An arginine on a loop of the target, a fibronectin type-III domain-containing protein from Acidobacteriota, sat among several residues of the starting nanobody's third binding loop (CDR3). Three more arginines lay in the same site, which spanned strands and loops.

Target: MDELTPKQCEAIAQNHAIELRFTKPAGLTLEVWRREGDTTGWELIAATTRQRYVDRPTKPGQYYEYRTRAKKGEAVSDFSPSTVVYGK

Starting nanobody: QVQLQESGGGLVQAGGSLRLSCAASGSISSVFEFGWYRQAPGKEREQVAGIFYDGATDYADSVKGRFTISRDNDTVYLQMNSLKPEDTAVYYCAAESFSSPSGGDTFDYWGQGTQVTVSS

Predicted starting complex, target first:
């Protein structure tokens, strides 16, 4: 599973949304985890095989942080490095 | 609201080609991604191709190099070459909007589907 640890995702603020872009093998399932503010706990918000994900709605000016990990059956990789983005 | 209507399905011999069309109408300027999905009998629906608002595309491994998604204004196409019997399925056009209430891994709008049958 370590070899499947995802790269840091790109996060792009859109109007009331955050667009995430992943660099991963096609068909690989990623769990997407988020926290709002650097003191809140991490929340699983999606599991996806797609190369992009849109988190919505998001609040202008709000701190968001995202990380991912690969999932294969019940097995999971380590988490990617996290990405910080502020809502727009 | 986005409305989607597929056309172009049919019966084709293995090795042949088909081009599916999807006419989109409504609030299409807010669409994040158009996708083509397929569902064979007894199988789960799977995405085979997608085209994003900025023109980037993505493909399932099983169709890479054979299928091409493209968009011309209100029409989304799927060019299917080198067809195989395992490509037999109902093909659906789908769309996800930036303004949809659901998060990013679900498509909010679906066409009725068009049958593609590839004979050996």

Nothing was measured in a laboratory: the structures were computed, and each effect was judged from the predicted interface. Residues are numbered sequentially along each chain, without an antibody numbering scheme. Every replacement was in the binder, and each variant was made from and compared with the working design, the best one up to that point.

## Variant 1: D58T/F107Y

The binder's D58, in CDR2, lay against target Q51, and its F107, in CDR3, against target R50. With threonine and tyrosine there, the nanobody was predicted to bind more weakly. No reliable pose emerged, so the lost charge could not be separated from the added ring hydroxyl. The starting sequence remained the working design.

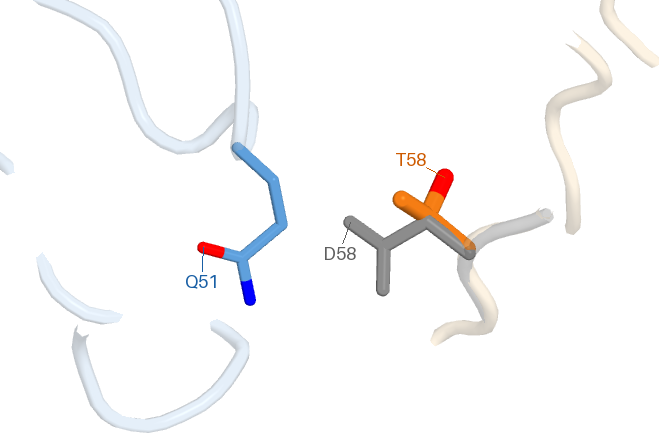
D58T beside target Q51, with the variant laid onto the earlier pose; the old side chain is gray, the new one orange and target residues blue. These views use one predicted model apiece and draw its polar contacts as dashes; a bond that most other predictions lack is treated as absent in the text.

## Variant 2: F98I

In CDR3, F98 rested on the target's strand residues Q14 and V54. Isoleucine was predicted to impair binding and was not kept. The complex could not be placed with confidence, but a smaller, branched side chain may cover this patch less well than a flat ring.

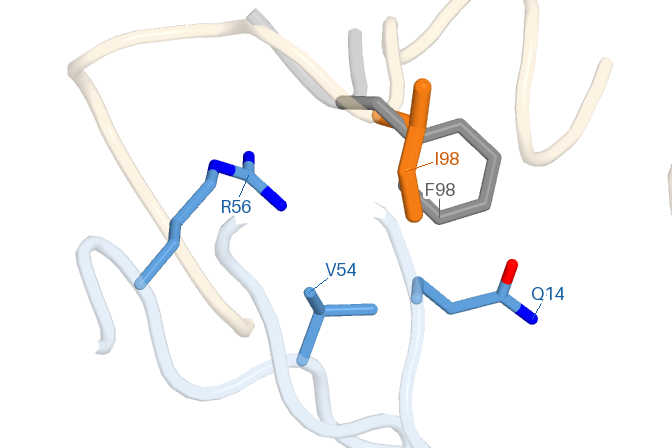
F98I with target Q14, V54 and R56.

## Variant 3: Y53E

The binder's Y53, in CDR2, hydrogen-bonded to target Q14 and E19 and also packed against E19. Predicted affinity decreased sharply with glutamate, leaving no trustworthy pose, and tyrosine stayed. The replacement removed the ring and probably set a negative charge beside E19, an awkward neighbour even in an arginine-rich site.

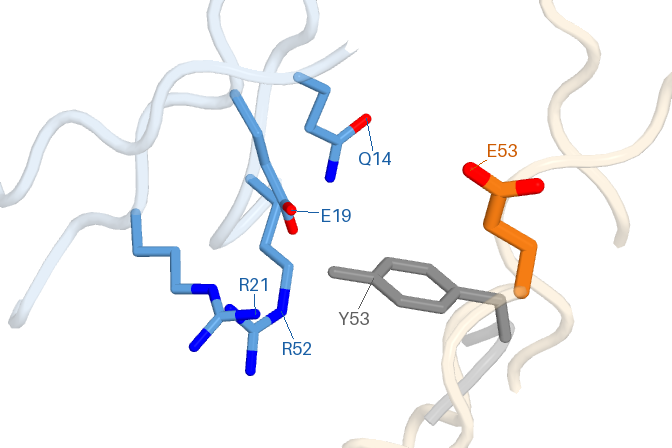
Y53E with target Q14, E19, R21 and R52.

## Variant 4: A56D/Y59P

Within CDR2, A56 only grazed target R52, and Y59 had no lasting contact with the target. The pair came out ahead in the prediction and entered the working design. The binder's new D56 formed a salt bridge with R52, while P59 stayed off the interface. Charge pairing was a plausible source of the gain, but proline restricts the backbone and might also have helped shape the loop.

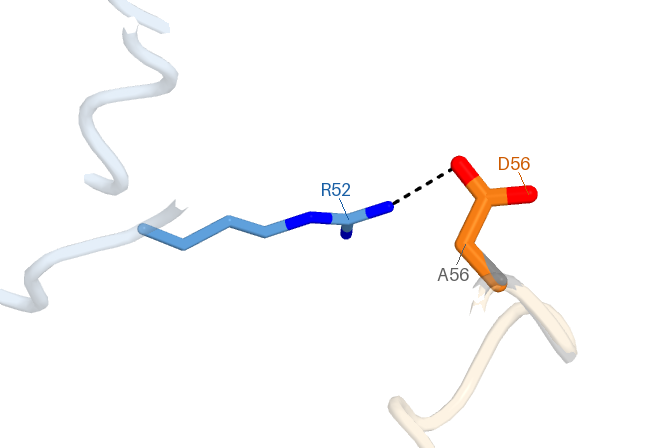
A56D with target R52.

## Variant 5: D54K/S100V

The binder's D54, in CDR2, made salt bridges with target R21 and R52, and its S100, in CDR3, hydrogen-bonded to target R56 through both backbone and side chain. The modelled interface deteriorated greatly, and the pair was discarded. Without a dependable pose, the reason was a matter of inference: lysine would bring positive charge to two arginines, and valine lacks serine's hydroxyl.

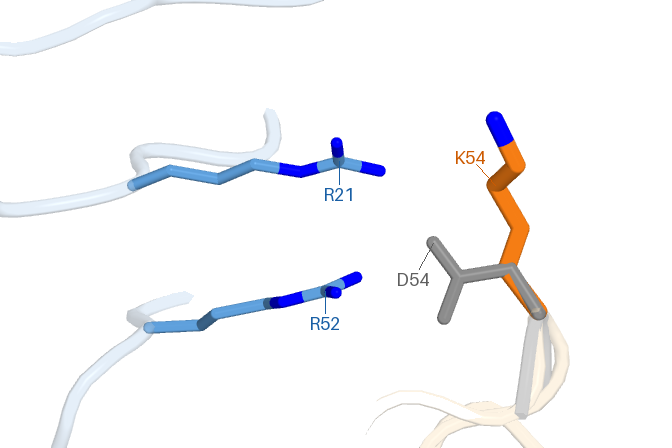
D54K laid onto the earlier pose, with target R21 and R52.

## Variant 6: F52L

CDR2's F52 packed against target R52. The leucine variant was predicted to bind far more weakly, had no convincing pose and was dropped. An aromatic face can lie along an arginine and attract its positive charge, which leucine, though also hydrophobic, cannot do as well.

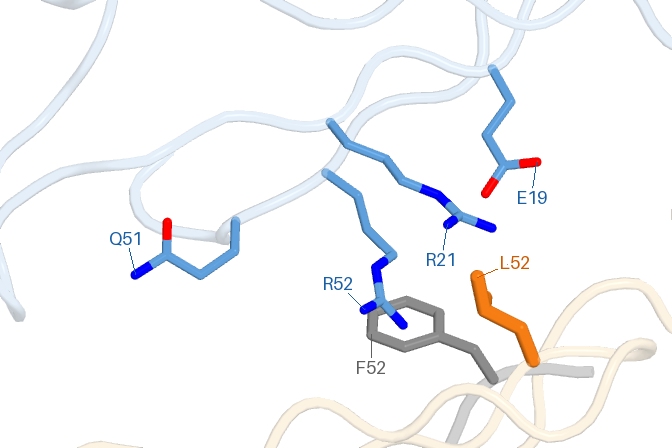
F52L with target E19, R21, Q51 and R52.

## Variant 7: D54S/S102R

Binder D54 bridged target R21 and R52, while S102 in CDR3 made a backbone hydrogen bond to target R56. This combination fell far behind in the prediction and was set aside, its pose unresolved. Removing an acid and adding an arginine both plausibly worked against a positively charged site, though their shares were unknown.

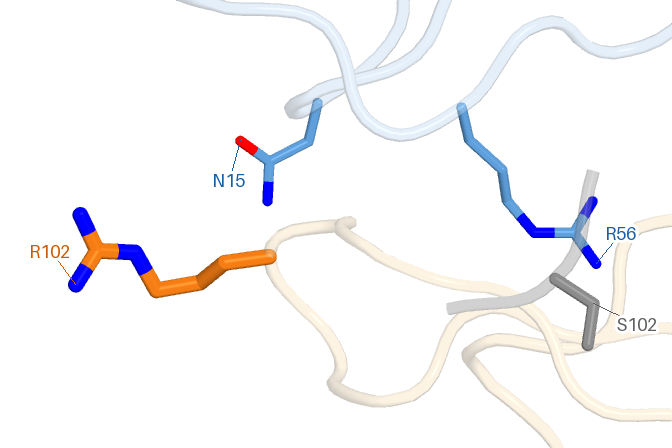
S102R laid onto the earlier pose, with target N15 and R56.

## Variant 8: S97D/G103P

In the working design, CDR3's S97 only brushed target R56, and G103 lightly touched target V54 and R56. Predicted affinity increased, and both replacements were carried forward. D97 and P103 each made a backbone hydrogen bond to R56, and binder G104 gained one to the target's Y53.

Because these bonds used the main chain, the benefit may have come from a better-positioned loop, with proline limiting its flexibility. Aspartate also added negative charge near R56, though it formed no salt bridge. Neither replacement was tested alone.

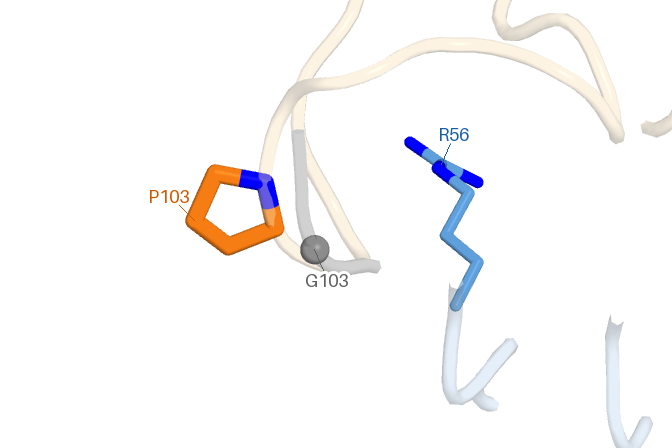
G103P with target R56.

## Variant 9: D58E

The binder's D58 lay against target Q51. Lengthening it by one methylene group was predicted to improve binding greatly, and E58 joined the working design. The glutamate packed against target R50 and Q51, formed a salt bridge with R50 and hydrogen-bonded to the backbone of Q51.

Since the charge was unchanged, the extra reach was the likely advantage. The gain came even though R50 lost its salt bridge with binder D105 and its packing with binder F107.

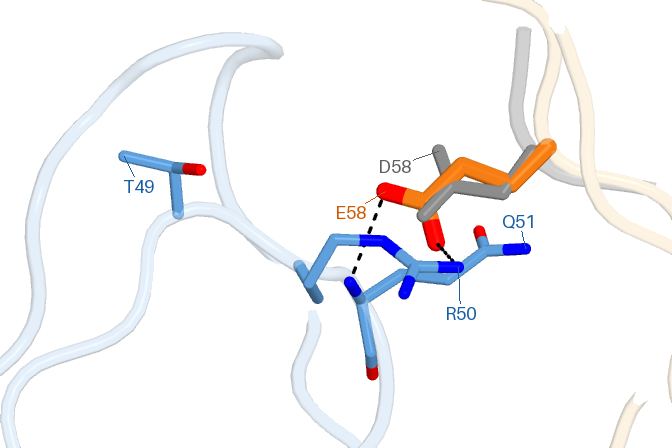
D58E with target T49, R50 and Q51.

## Variant 10: F32W/E33Y

In CDR1, F32 packed against target E19, R52 and V54, and E33 formed a salt bridge with target R50. The modelled interface deteriorated markedly, so neither replacement was adopted. W32 touched R52 and V54 but not E19, and Y33 merely rested on R50.

Elsewhere, binder E58 lost its salt bridge to R50, framework Q47 its hydrogen bond to R50, and binder Y53 its hydrogen bond to target R21. A bridge from binder E96 to R50 and new backbone bonds from F98 and S102 apparently did not compensate. Added bulk, lost charge or both may have disturbed the arrangement around R50.

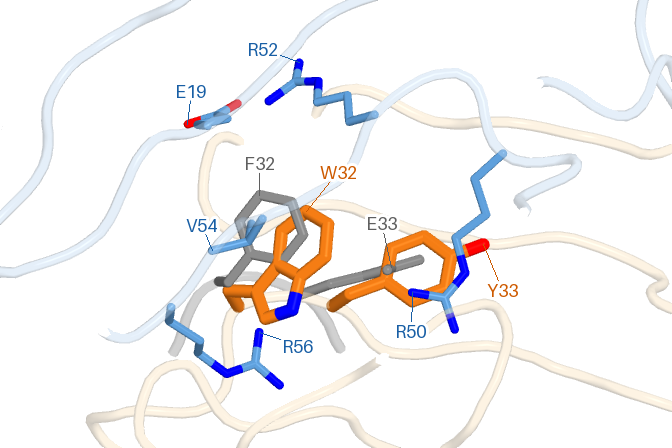
F32W/E33Y with target E19, R50, R52, V54 and R56.

## Variant 11: D54E/D105N

Binder D54 paired with target R21 and R52, and D105 in CDR3 hydrogen-bonded to target T48 and packed against the target's Y53. Although chemically mild, the replacements were predicted to impair binding severely and were rejected. No credible pose was found. Glutamate may have been too long for the arginine pair, or D105's charge may have mattered even without a salt bridge.

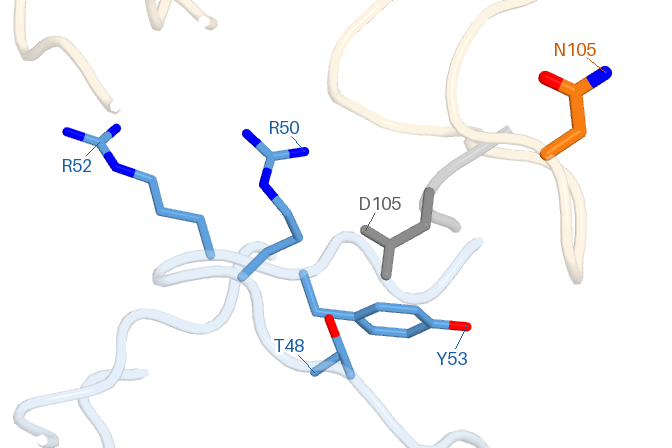
D105N laid onto the earlier pose, with target T48, R50, R52 and Y53.

## Variant 12: Y53S/S100I

By now the binder's Y53 hydrogen-bonded to target Q14, E19 and R21 and packed against E19. Binder S100 lay against target R56 and bonded to it through the backbone. Predicted affinity dropped steeply, and the working design stood.

S53 made no persistent contact, whereas I100 kept the backbone bond but lost the packing. CDR3 traded several contacts around R56, and F98 came away from target V54. Serine was probably too short to stand in for tyrosine, although isoleucine may have shared the cost.

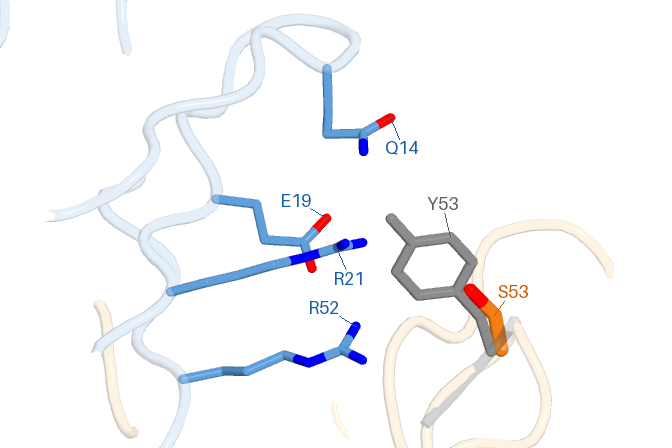
Y53S with target Q14, E19, R21 and R52.

## Variant 13: E96I

CDR3's E96 packed against target R56 and formed a salt bridge with it. With isoleucine, the design was predicted to bind more weakly, so glutamate was retained. I96 hardly reached R56, and binder S100 lost its contacts there too. Binder D108 gained a salt bridge and T106 a backbone bond to R56, but these seemed an incomplete substitute for the original charge pair.

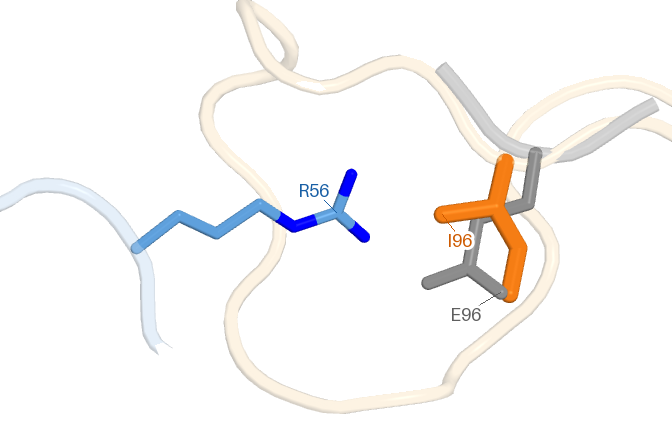
E96I with target R56.

## Variant 14: E96T

The same glutamate, paired with target R56, was replaced by threonine. This variant came out far behind in the prediction and was not kept. T96 hydrogen-bonded to R56, but a short, neutral side chain was probably a poor substitute for a long acid. The contacts did not explain why the loss exceeded that with isoleucine.

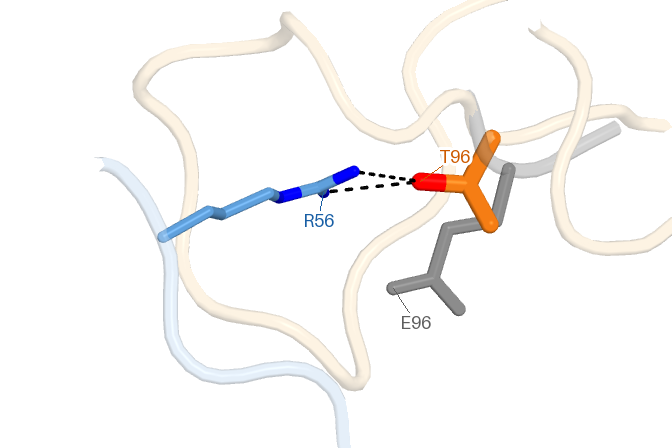
E96T with target R56.

## Variant 15: F52Y

The binder's F52 now lay against both Q51 and R52 of the target. Adding a hydroxyl was predicted to weaken binding greatly, and phenylalanine stayed. The pose was too uncertain to interpret. Together with the leucine result, this suggested a snug position that suited a ring but had little room for a polar group at its tip.

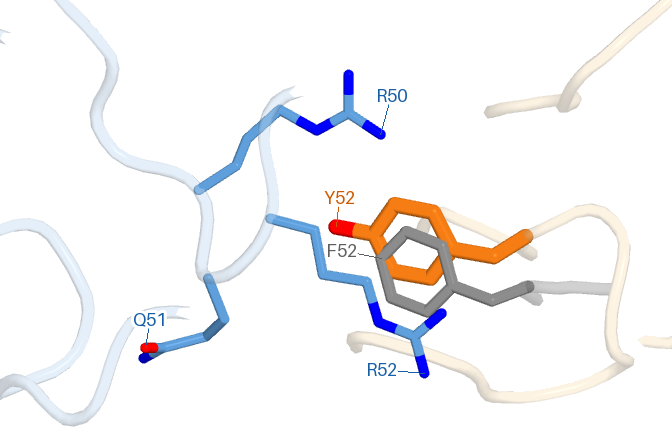
F52Y with target R50, Q51 and R52.

## Variant 16: Y53D/F98V

Binder Y53 bonded to target Q14, E19 and R21, and binder F98 covered target Q14 and V54. The modelled interface deteriorated sharply, with no reliable pose, and the pair was discarded. Both positions had already fared poorly in single replacements, so each lost ring probably contributed, as might an acid near E19.

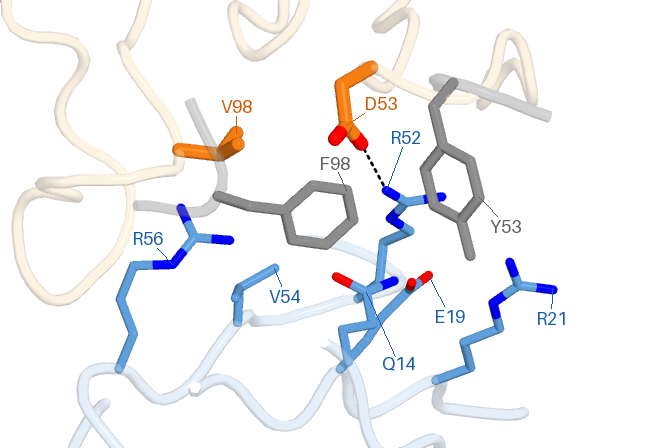
Y53D/F98V with target Q14, E19, R21, R52, V54 and R56.

## Variant 17: P59Y

P59 in CDR2, which had no lasting target contact, was returned to the original tyrosine. Predicted affinity decreased, and proline was kept. Y59 also stayed off the target, while binder D105 and F107 regained their contacts with target R50. Proline therefore seemed to help indirectly, perhaps by shaping the backbone next to E58, though the contacts did not establish how.

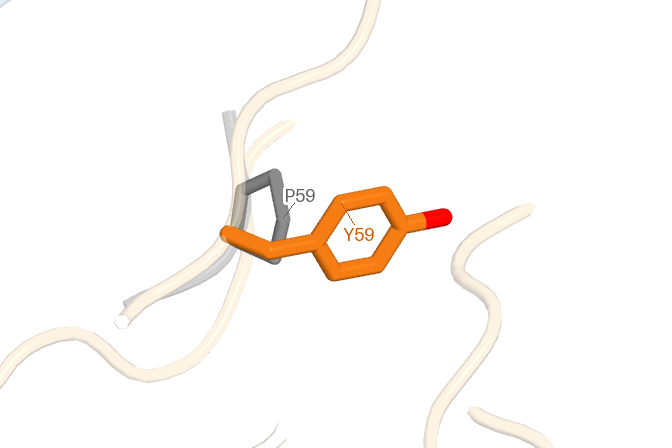
P59Y, with no target residue close enough to be drawn.

## What the target wants

The best design overall was variant 9, carrying A56D/D58E/Y59P/S97D/G103P. It had a confidently modelled interface and was predicted to bind far more tightly than the starting nanobody.

Final nanobody: QVQLQESGGGLVQAGGSLRLSCAASGSISSVFEFGWYRQAPGKEREQVAGIFYDGDTEPADSVKGRFTISRDNDTVYLQMNSLKPEDTAVYYCAAEDFSSPSPGDTFDYWGQGTQVTVSS

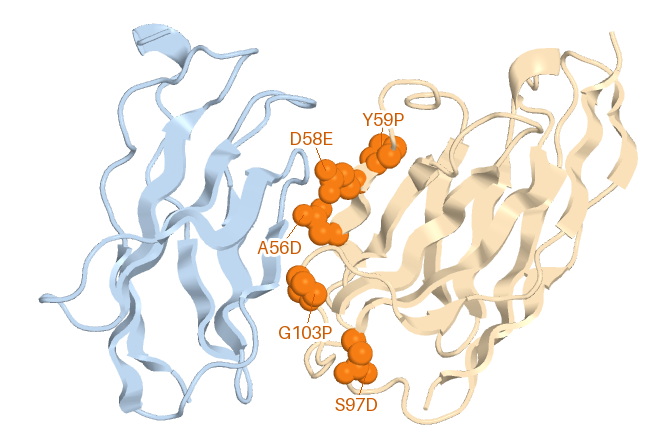
The final complex, with the target pale blue, the binder pale orange and the side chains that differ from the start as orange spheres.

The predictions favored acids placed to reach the target's arginines: binder E33 and E58 at R50, D54 at R21 and R52, D56 at R52, and E96 at R56. Single replacements supported the two long glutamates at 58 and 96, while the other acids were changed only in pairs.

They also favored particular aromatic rings on the binder: F52 against target Q51 and R52, Y53 reaching target Q14, E19 and R21, and F98 over target Q14 and V54. The preferred design kept F32 and D105 as well, held proline at 59, and presented the CDR3 backbone to target R56 through D97, S100, S102 and P103.

The changes to avoid, by these predictions, were smaller non-aromatic side chains at binder positions 52, 53 and 98, a hydroxyl on F52, an acid near target E19, and neutral residues at binder position 96. On the evidence of paired replacements, added positive charge near the arginines and bulkier residues at binder positions 32 and 33 were also disfavored.